# Edits to an antibody Fv against an ascorbate-specific PTS EIIA component

The target is the EIIA component of the ascorbate-specific phosphotransferase system (PTS) of Helcococcus, or possibly one domain of it. Its modelled site spans two helical segments, nearby loops and one strand residue.

Target sequence: MDITKIIKKENISIIDKKLNWKEAIRLAASPLVEQGYVEKRYPEEIIKNTLEFGPYYILVEDVAFLHVRPEQGVISDQIGILLNKIPVSFSKGDKSKDVKLFITFAAECSENHLEIMQLLAEILGDEDKIKSLLDSVDENEIYNLITNF

Starting Fv: VH: EVQLQESGPSLVKPSQTLSLTCSVTGDSDSDKALSWIRKFPGNKLEYMGYITSDGSTEYHPSLKSRISITRDTSKNQHYLQLSSVTTEDTATYYCANLPDGYWGEGTLVTVSA VL: DIVLTQSPATLSVTPGDSVSLSCRASQSIFRALHWYQQKSHESPRLLIKYAKTLESGIPSRFSGSGSGTDFTLSINSVETEDFGMYFCQQSLNPKFTFGGGTKLEIK

The predicted pose of the binder on its target:
């Protein structure tokens, strides 16, 4: 799968805002909702999963991989990225669940879901790249780091 | 803080339905999904399935035709039913809140004629 | 589904030895790997969450490492209380499956 076909510069944002985790999920998913890659219920399905299972999608320090199953509101494959310079707390008293980088991905089917996860694992398996992403001040820099692996 | 306690019969005959209850204290009924796990005599763990606060379930594929997980929010109880049991279903059964790492004490169920 | 393969199945050691237990995932699970200890007649006890984070109250002789597909639980200077079963569990997706376990026993 070619990542450049499922990520757009317009769906990458850098902010510096104090948000609770529900607000952060909604904001991280909003470009995909507005552009029609996912249904309006998509961020609420992520919130529901978080309430049920905890923030299991915090798979790399400071990084959340927001997603749901394709049948829970996905229309077409897409990735959105939100970097918040102020960490978002997902569990009071547990800083290991603070998140700055939100990678929201929508997959049309289970096969694409697995492919996107494996691609992200290859890209984000580099600790230096993660540090560069977290330190970014320019959305173009984020795009280049993700697409030039 | 969450406390989990399994209860039910310790002996079940083959072909019958195994029925267990998990009582939850110190937890909100709308909080998190509850899972059932069993440990066989050889010390192997098997994830059986979960139920969410709104009643949605997911089951291990090998058990899907025989398993039912339900809940009663007014009693803070969750139920496991496993039908058509055989001696291979002999195990210690646990309920658990896996995201937070809380487990019940477990209950040994022996399936024997 | 995600399969977790633990090795060795049994590890026989003398107290004071240092040991490493392996867990391998069938696909990348990033750091979403947790380690449990279960002694005879006890419920499983969470030792390490997210590959390397030691749970509160767990002795510092326990440590975890790895990410992606290959994970290790290490015990520096095994004590007599450490004998029992060790298993890994993944949390990449809500069907949180377990490895087959490693039995740590006295030699």
């Amino acid at each position: 799968m070619d990542i450049t076909k499922i990520i757009k510069k317009e769906n990458i944002s850098i902010i510096d805002k104090k948000l609770n985790w529900k607000e952060a999920i909604r904001l991280a998913a909003s470009p995909l909702v507005e552009q029609g890659y996912v249904e309006k219920r998509y961020p609420e399905e992520i919130i529901k999963n978080t309430l049920e299972f905890g923030p299991y999608y915090i798979l790399v320090e400071d990084v959340a991989f927001l997603h749901v199953r394709p049948e829970q509101g996905v229309i077409s494959d897409q990735i959105g990225i939100l970097l918040n310079k102020i960490p978002v707390s997902f569990s009071k008293g547990d800083k290991s669940k603070d998140v700055k980088l939100f990678i929201t991905f929508a997959a049309e089917c289970s096969e694409n879901h697995l492919e996107i996860m494996q691609l992200l694992a290859e890209i984000l398996g580099d600790e230096d790249k993660i540090k560069s992403l977290l330190d970014s001040v320019d959305e173009n820099e984020i795009y280049n780091l993700i697409t030039n692996f | 803080e969450v406390q989990l306690q399994e209860s039910g019969p310790s002996l079940v005959k083959p072909s019958q339905t195994l029925s267990l209850t998990c009582s939850v204290t110190g937890d909100s009924d709308s909080d998190k999904a509850l899972s059932w796990i069993r440990k066989f005599p050889g010390n192997k763990l098997e994830y059986m399935g979960y139920i969410t606060s709104d009643g949605s379930t997911e089951y291990h594929p090998s058990l899907k035709s025989r398993i039912s997980i339900t809940r009663d929010t007014s009693k803070n109880q969750h139920y496991l039913q496993l039908s058509s049991v055989t001696t291979e279903d002999t195990a210690t059964y646990y309920c658990a809140n896996l995201p937070d790492g809380y487990w019940g004490e477990g209950t040994l169920v022996t399936v024997s004629a | 589904d995600i399969v977790l393969t633990q090795s060795p199945a049994t590890l026989s050691v003398t107290p004071g030895d240092s040991v490493s237990l392996s867990c391998r995932a069938s696909q990348s699970i990033f750091r979403a790997l947790h380690w449990y200890q279960q002694k005879s007649h006890e419920s499983p006890r969470l030792l390490i969450k997210y590959a390397k984070t030691l749970e509160s109250g767990i002795p510092s002789r326990f440590s975890g490492s790895g990410s992606g597909t290959d994970f290790t639980l290490s015990i520096n200077s095994v004590e007599t209380e450490d004998f029992g079963m060790y298993f890994c569990q993944q949390s990449l997706n809500p069907k949180f499956t377990f490895g087959g376990g490693t039995k740590l026993e006295i030699k």

All structures and outcomes here are computed, and none rests on a binding measurement. HC and LC denote the antibody's heavy and light chains, and numbering is sequential along each chain. Each trial modifies the template, the best design so far.

Initially, HC residues gather around target Lys48, Glu52 and Phe53, while LC Phe30 occupies a hydrophobic patch that includes target Leu59, Val60, Phe65 and Met117.

## HC p.Lys32Asp and p.Ser53Asn

With HC p.Lys32Asp and p.Ser53Asn, the Fv is predicted to bind much more weakly. In the template, HC Lys32 rests against target Glu52, and HC Ser53 hydrogen-bonds to it. The variant cannot be placed reliably, so repulsion between the new aspartate and that glutamate is only an inference.

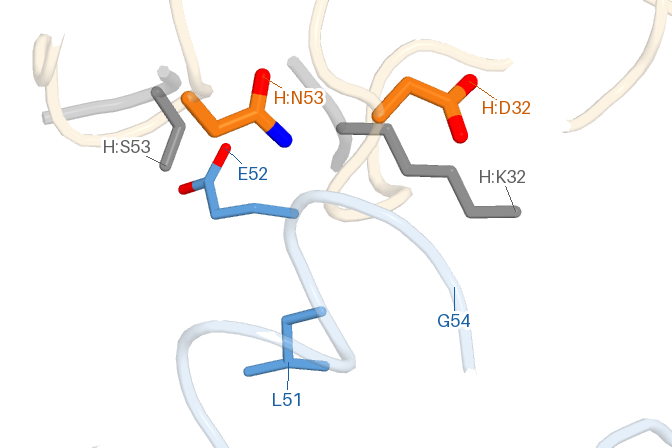
HC p.Lys32Asp and p.Ser53Asn overlaid on the template pose, with old side chains gray, new ones orange, and target Leu51, Glu52 and Gly54 blue. Only one of the repeated predictions is pictured each time, with dashes for its possible hydrogen bonds; the discussion ignores those that don't recur across predictions.

## HC p.Tyr50Met

HC p.Tyr50Met is expected to hurt considerably. Both side chains at this CDR-H2 position touch target Phe53, but a flexible methionine may support that ring less well than a flat aromatic partner does.

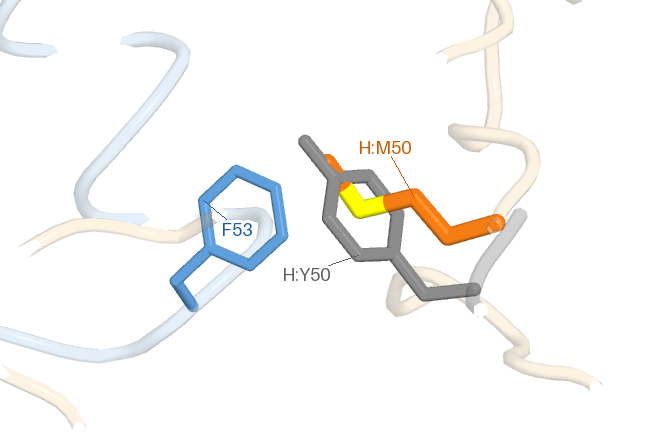
HC p.Tyr50Met beside target Phe53.

## LC p.Thr53Asp

LC p.Thr53Asp is predicted to be tolerated, without benefit. Neither residue at this CDR-L2 position contacts the target consistently, and the starting design remains the template.

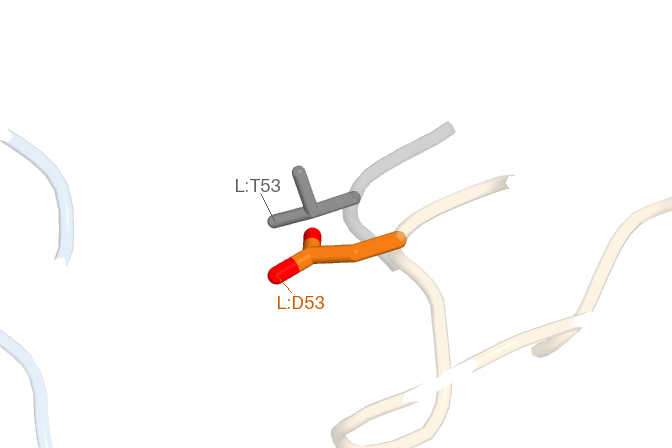
LC p.Thr53Asp, with no target residue close enough to draw.

## HC p.Asp31Phe and p.Ser56Asp

Together, HC p.Asp31Phe and p.Ser56Asp are predicted to stabilize the complex, and both enter the template. In CDR-H1, Asp31 only grazes the target, whereas Phe31 lies against target Leu51, Phe53, Gly54 and Pro55. In CDR-H2, Asp56 forms a salt bridge to target Lys48, where serine has no lasting contact. HC Lys32 also gains main-chain hydrogen bonds with target Leu51 and Glu52. Either added packing or charge pairing could explain the gain.

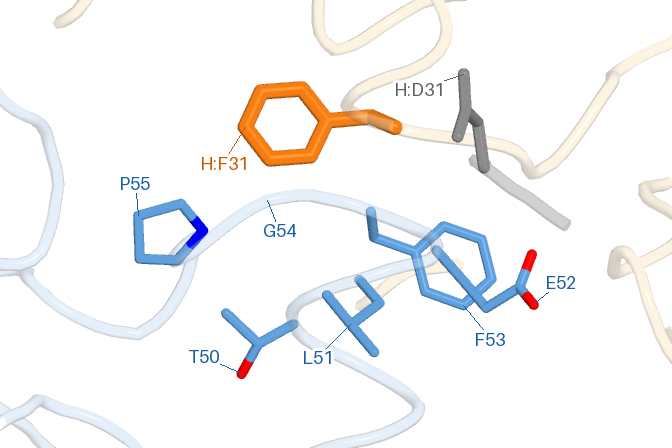
HC p.Asp31Phe near target Leu51 through Pro55, with the old binder overlaid on the new pose.

## HC p.Tyr50Lys and LC p.Phe30Tyr

The combination of HC p.Tyr50Lys and LC p.Phe30Tyr ranks far worse and yields no dependable binding geometry. In the template, HC Tyr50 meets target Phe53 and hydrogen-bonds to target Arg69, while LC Phe30 covers the hydrophobic patch. Lysine could repel the arginine, and the added hydroxyl could be costly to bury.

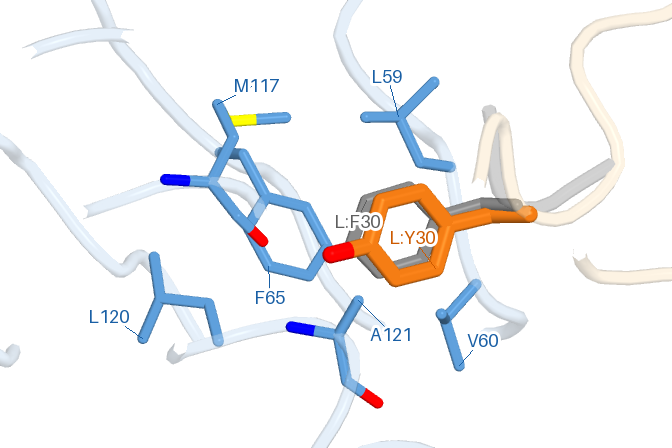
LC p.Phe30Tyr overlaid on the template pose, near target Leu59, Val60, Phe65 and Met117.

## HC p.Ala33His

HC p.Ala33His is predicted to destabilize the complex. Histidine still touches target Glu52 and Phe53 and hydrogen-bonds to the Glu52 backbone, but the bonds from alanine's main chain disappear. Neighbouring HC Phe31 and Lys32 also lose contacts, suggesting that extra bulk displaces CDR-H1.

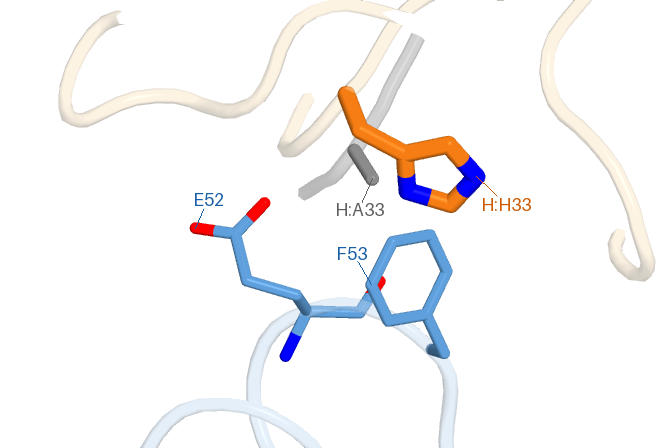
HC p.Ala33His beside target Glu52 and Phe53.

## HC p.Ala33Trp and p.Ser53Asn

Pairing HC p.Ala33Trp with p.Ser53Asn is predicted to be severely damaging. Both original residues are small and hydrogen-bond to target Glu52. Larger replacements plausibly crowd that glutamate, although the variant's placement is too uncertain to show this.

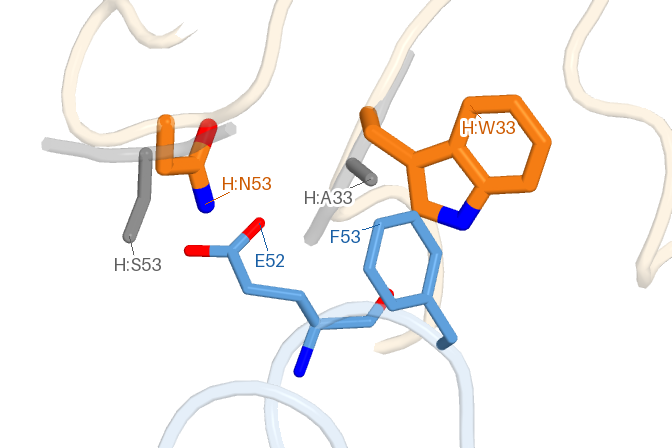
HC p.Ala33Trp and p.Ser53Asn with target Glu52 and Phe53.

## LC p.Pro94Leu

LC p.Pro94Leu is expected to help and is carried forward. Like proline, leucine in this CDR-L3 position sits against target Phe53 and Tyr56, and its longer nonpolar side chain may fit those rings better. Elsewhere, HC Phe31, HC Glu58 and LC Arg31 gain packing against target Glu52, Arg69 and Ile58, respectively, while HC Lys32 loses its main-chain bond to target Leu51.

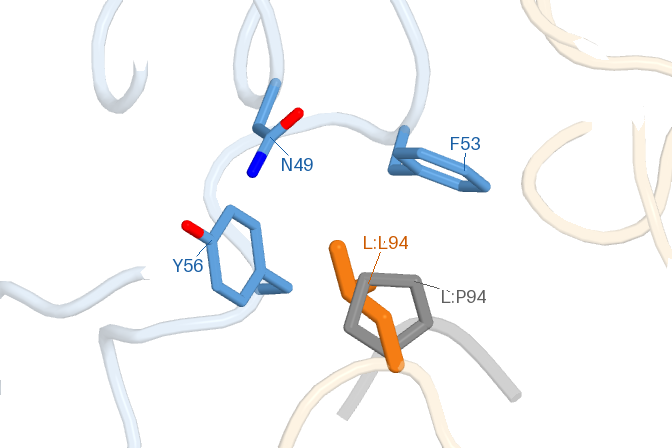
LC p.Pro94Leu with target Asn49, Phe53 and Tyr56.

## HC p.Asp56Asn and LC p.Phe30His

An Fv carrying HC p.Asp56Asn and LC p.Phe30His is predicted to bind far more weakly. Neutral asparagine gives up salt bridges to target Lys48 and Arg69. The smaller, more polar histidine keeps target Leu59 and Ala121 but loses Val60, Phe65 and Met117. Both losses may contribute.

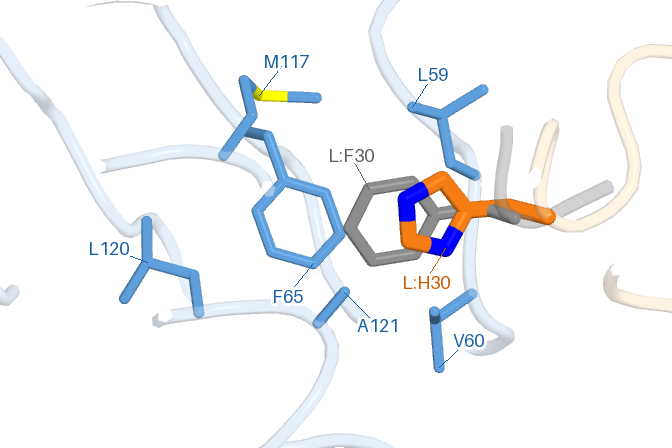
LC p.Phe30His with target Leu59, Val60, Phe65, Met117 and Ala121.

## HC p.Phe31Leu

HC p.Phe31Leu ranks about level with the template and is not adopted. Phenylalanine lies along target Leu51 through Gly54, whereas leucine makes no persistent contact, and HC Lys32 and Ala33 each lose a main-chain bond to target Glu52. LC Gln27 gains packing against target Gln118, but the contacts do not readily explain the unchanged ranking.

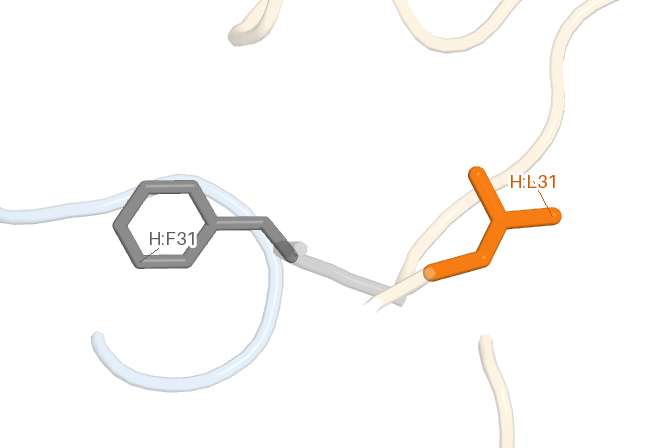
HC p.Phe31Leu, with the old binder overlaid on the new pose and no target residue close enough to draw.

## HC p.Thr52Pro and LC p.Ser28Asp

HC p.Thr52Pro with LC p.Ser28Asp is expected to hurt greatly. HC Thr52 contacts target Glu52 and Phe53, while proline only brushes Glu52, and HC Phe31 loses much of its packing. LC Asp28 presses against target Ala121, which serine scarcely reaches. Proline may distort CDR-H2, and a charge may sit poorly beside the nonpolar alanine.

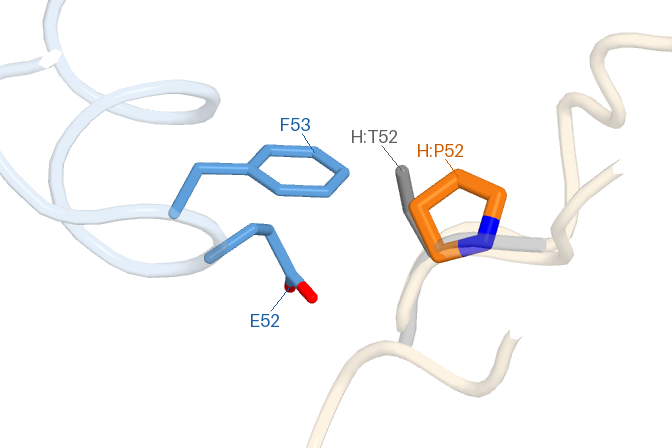
HC p.Thr52Pro beside target Glu52 and Phe53.

## HC p.Ala33Ile and p.Ser53Leu

Jointly, HC p.Ala33Ile and p.Ser53Leu are predicted to destabilize the complex sharply. Isoleucine retains contact with target Phe53 but loses the hydrogen bonds to target Glu52. Leucine, lacking a hydroxyl, keeps only its main-chain bond to that glutamate. HC Phe31 also loses packing, again suggesting too little room for bulk here.

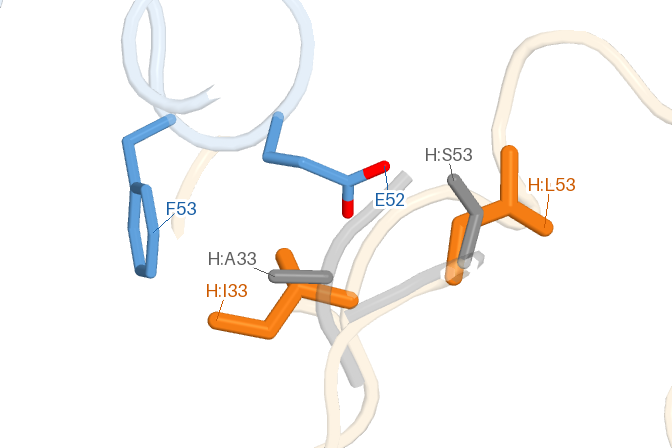
HC p.Ala33Ile and p.Ser53Leu with target Glu52 and Phe53.

## HC p.Phe31Tyr and LC p.Phe30Leu

HC p.Phe31Tyr with LC p.Phe30Leu is predicted to be tolerated but offers no gain, so the template stands. Tyrosine trades the phenylalanine's packing for a glancing contact with target Glu52. Leucine loses target Met117 but covers the rest of the patch, while LC Ala32 and Tyr50 gain contact with target Leu59. Nonpolar character may matter more than aromaticity at LC position 30.

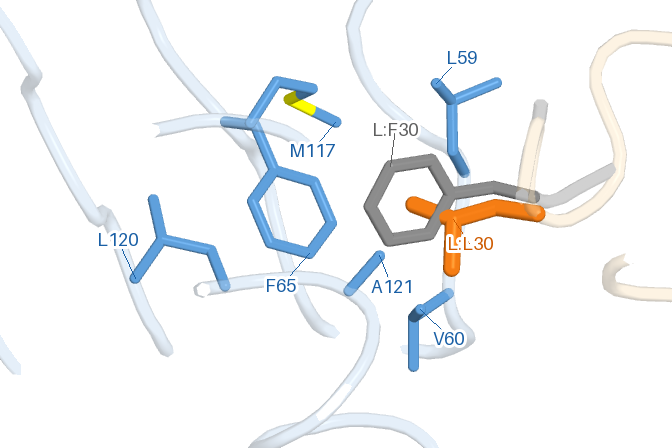
LC p.Phe30Leu with target Leu59, Val60, Phe65, Met117 and Ala121.

## HC p.Glu58Asp and LC p.Gln27Ile

The pair HC p.Glu58Asp and LC p.Gln27Ile is predicted to be advantageous and joins the template. The shorter acid in CDR-H2 preserves the salt bridge to target Arg69 and no longer lies close to target Glu71, which may relieve repulsion. In CDR-L1, isoleucine settles against target Gln118, which glutamine only skims. Their contributions are not separated.

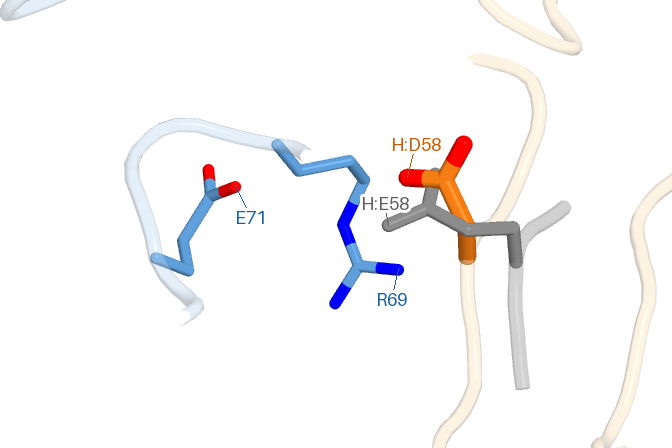
HC p.Glu58Asp with target Arg69 and Glu71.

## LC p.Phe30Tyr and p.Leu92Tyr

With LC p.Phe30Tyr and p.Leu92Tyr, the design ranks far worse. LC Tyr30 keeps the patch contacts and adds hydrogen bonds to the backbone of target Met117 and Ala121. In CDR-L3, Tyr92 leans on target Leu59 and Met117, which leucine hardly touches. However, LC Ile27 loses target Gln118, and LC Asn93 loses its hydrogen bond to target His67. These mixed changes do not explain so large a decline, though crowding or hydroxyl burial might.

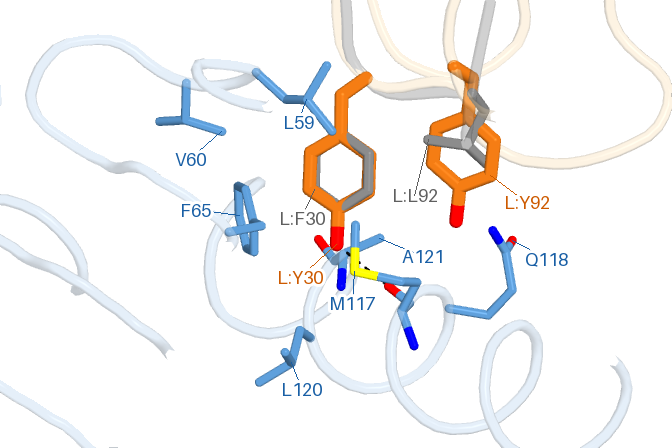
LC p.Phe30Tyr and p.Leu92Tyr with target Leu59, Met117, Gln118 and Ala121.

## Final design and target preferences

The best design carries HC p.Asp31Phe, p.Ser56Asp and p.Glu58Asp with LC p.Gln27Ile and p.Pro94Leu. It ranks far better than the start, and its interface is predicted with confidence.

Final Fv: VH: EVQLQESGPSLVKPSQTLSLTCSVTGDSDSFKALSWIRKFPGNKLEYMGYITSDGDTDYHPSLKSRISITRDTSKNQHYLQLSSVTTEDTATYYCANLPDGYWGEGTLVTVSA VL: DIVLTQSPATLSVTPGDSVSLSCRASISIFRALHWYQQKSHESPRLLIKYAKTLESGIPSRFSGSGSGTDFTLSINSVETEDFGMYFCQQSLNLKFTFGGGTKLEIK

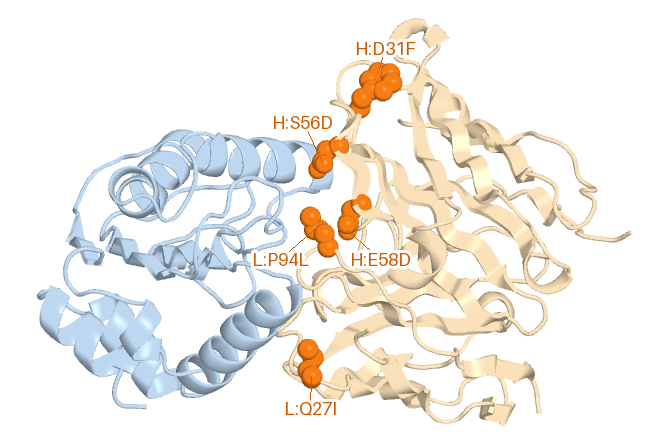
The final complex, with the target pale blue, the binder pale orange and side chains that differ from the start as orange spheres.

The predictions favor small residues around target Glu52, with HC Ala33 and Ser53 supplying hydrogen bonds and HC Thr52 packing alongside. Around target Phe53, they favor aromatic HC Tyr50 and nonpolar LC Leu94, the only improvement isolated by a single edit. Acidic HC Asp54, Asp56 and Asp58 complement target Lys48 and Arg69.

The patch around target Leu59 appears to want a nonpolar side chain at LC position 30, either phenylalanine or possibly leucine, with LC Ile27 nearby on target Gln118. HC position 31 seems permissive and is not among the final contacts.

The predictions disfavor bulk at HC position 33 and methionine at HC position 50. On evidence from paired edits alone, they also argue against larger residues at HC position 53, proline at HC position 52, lysine at HC position 50 and polar rings at LC position 30.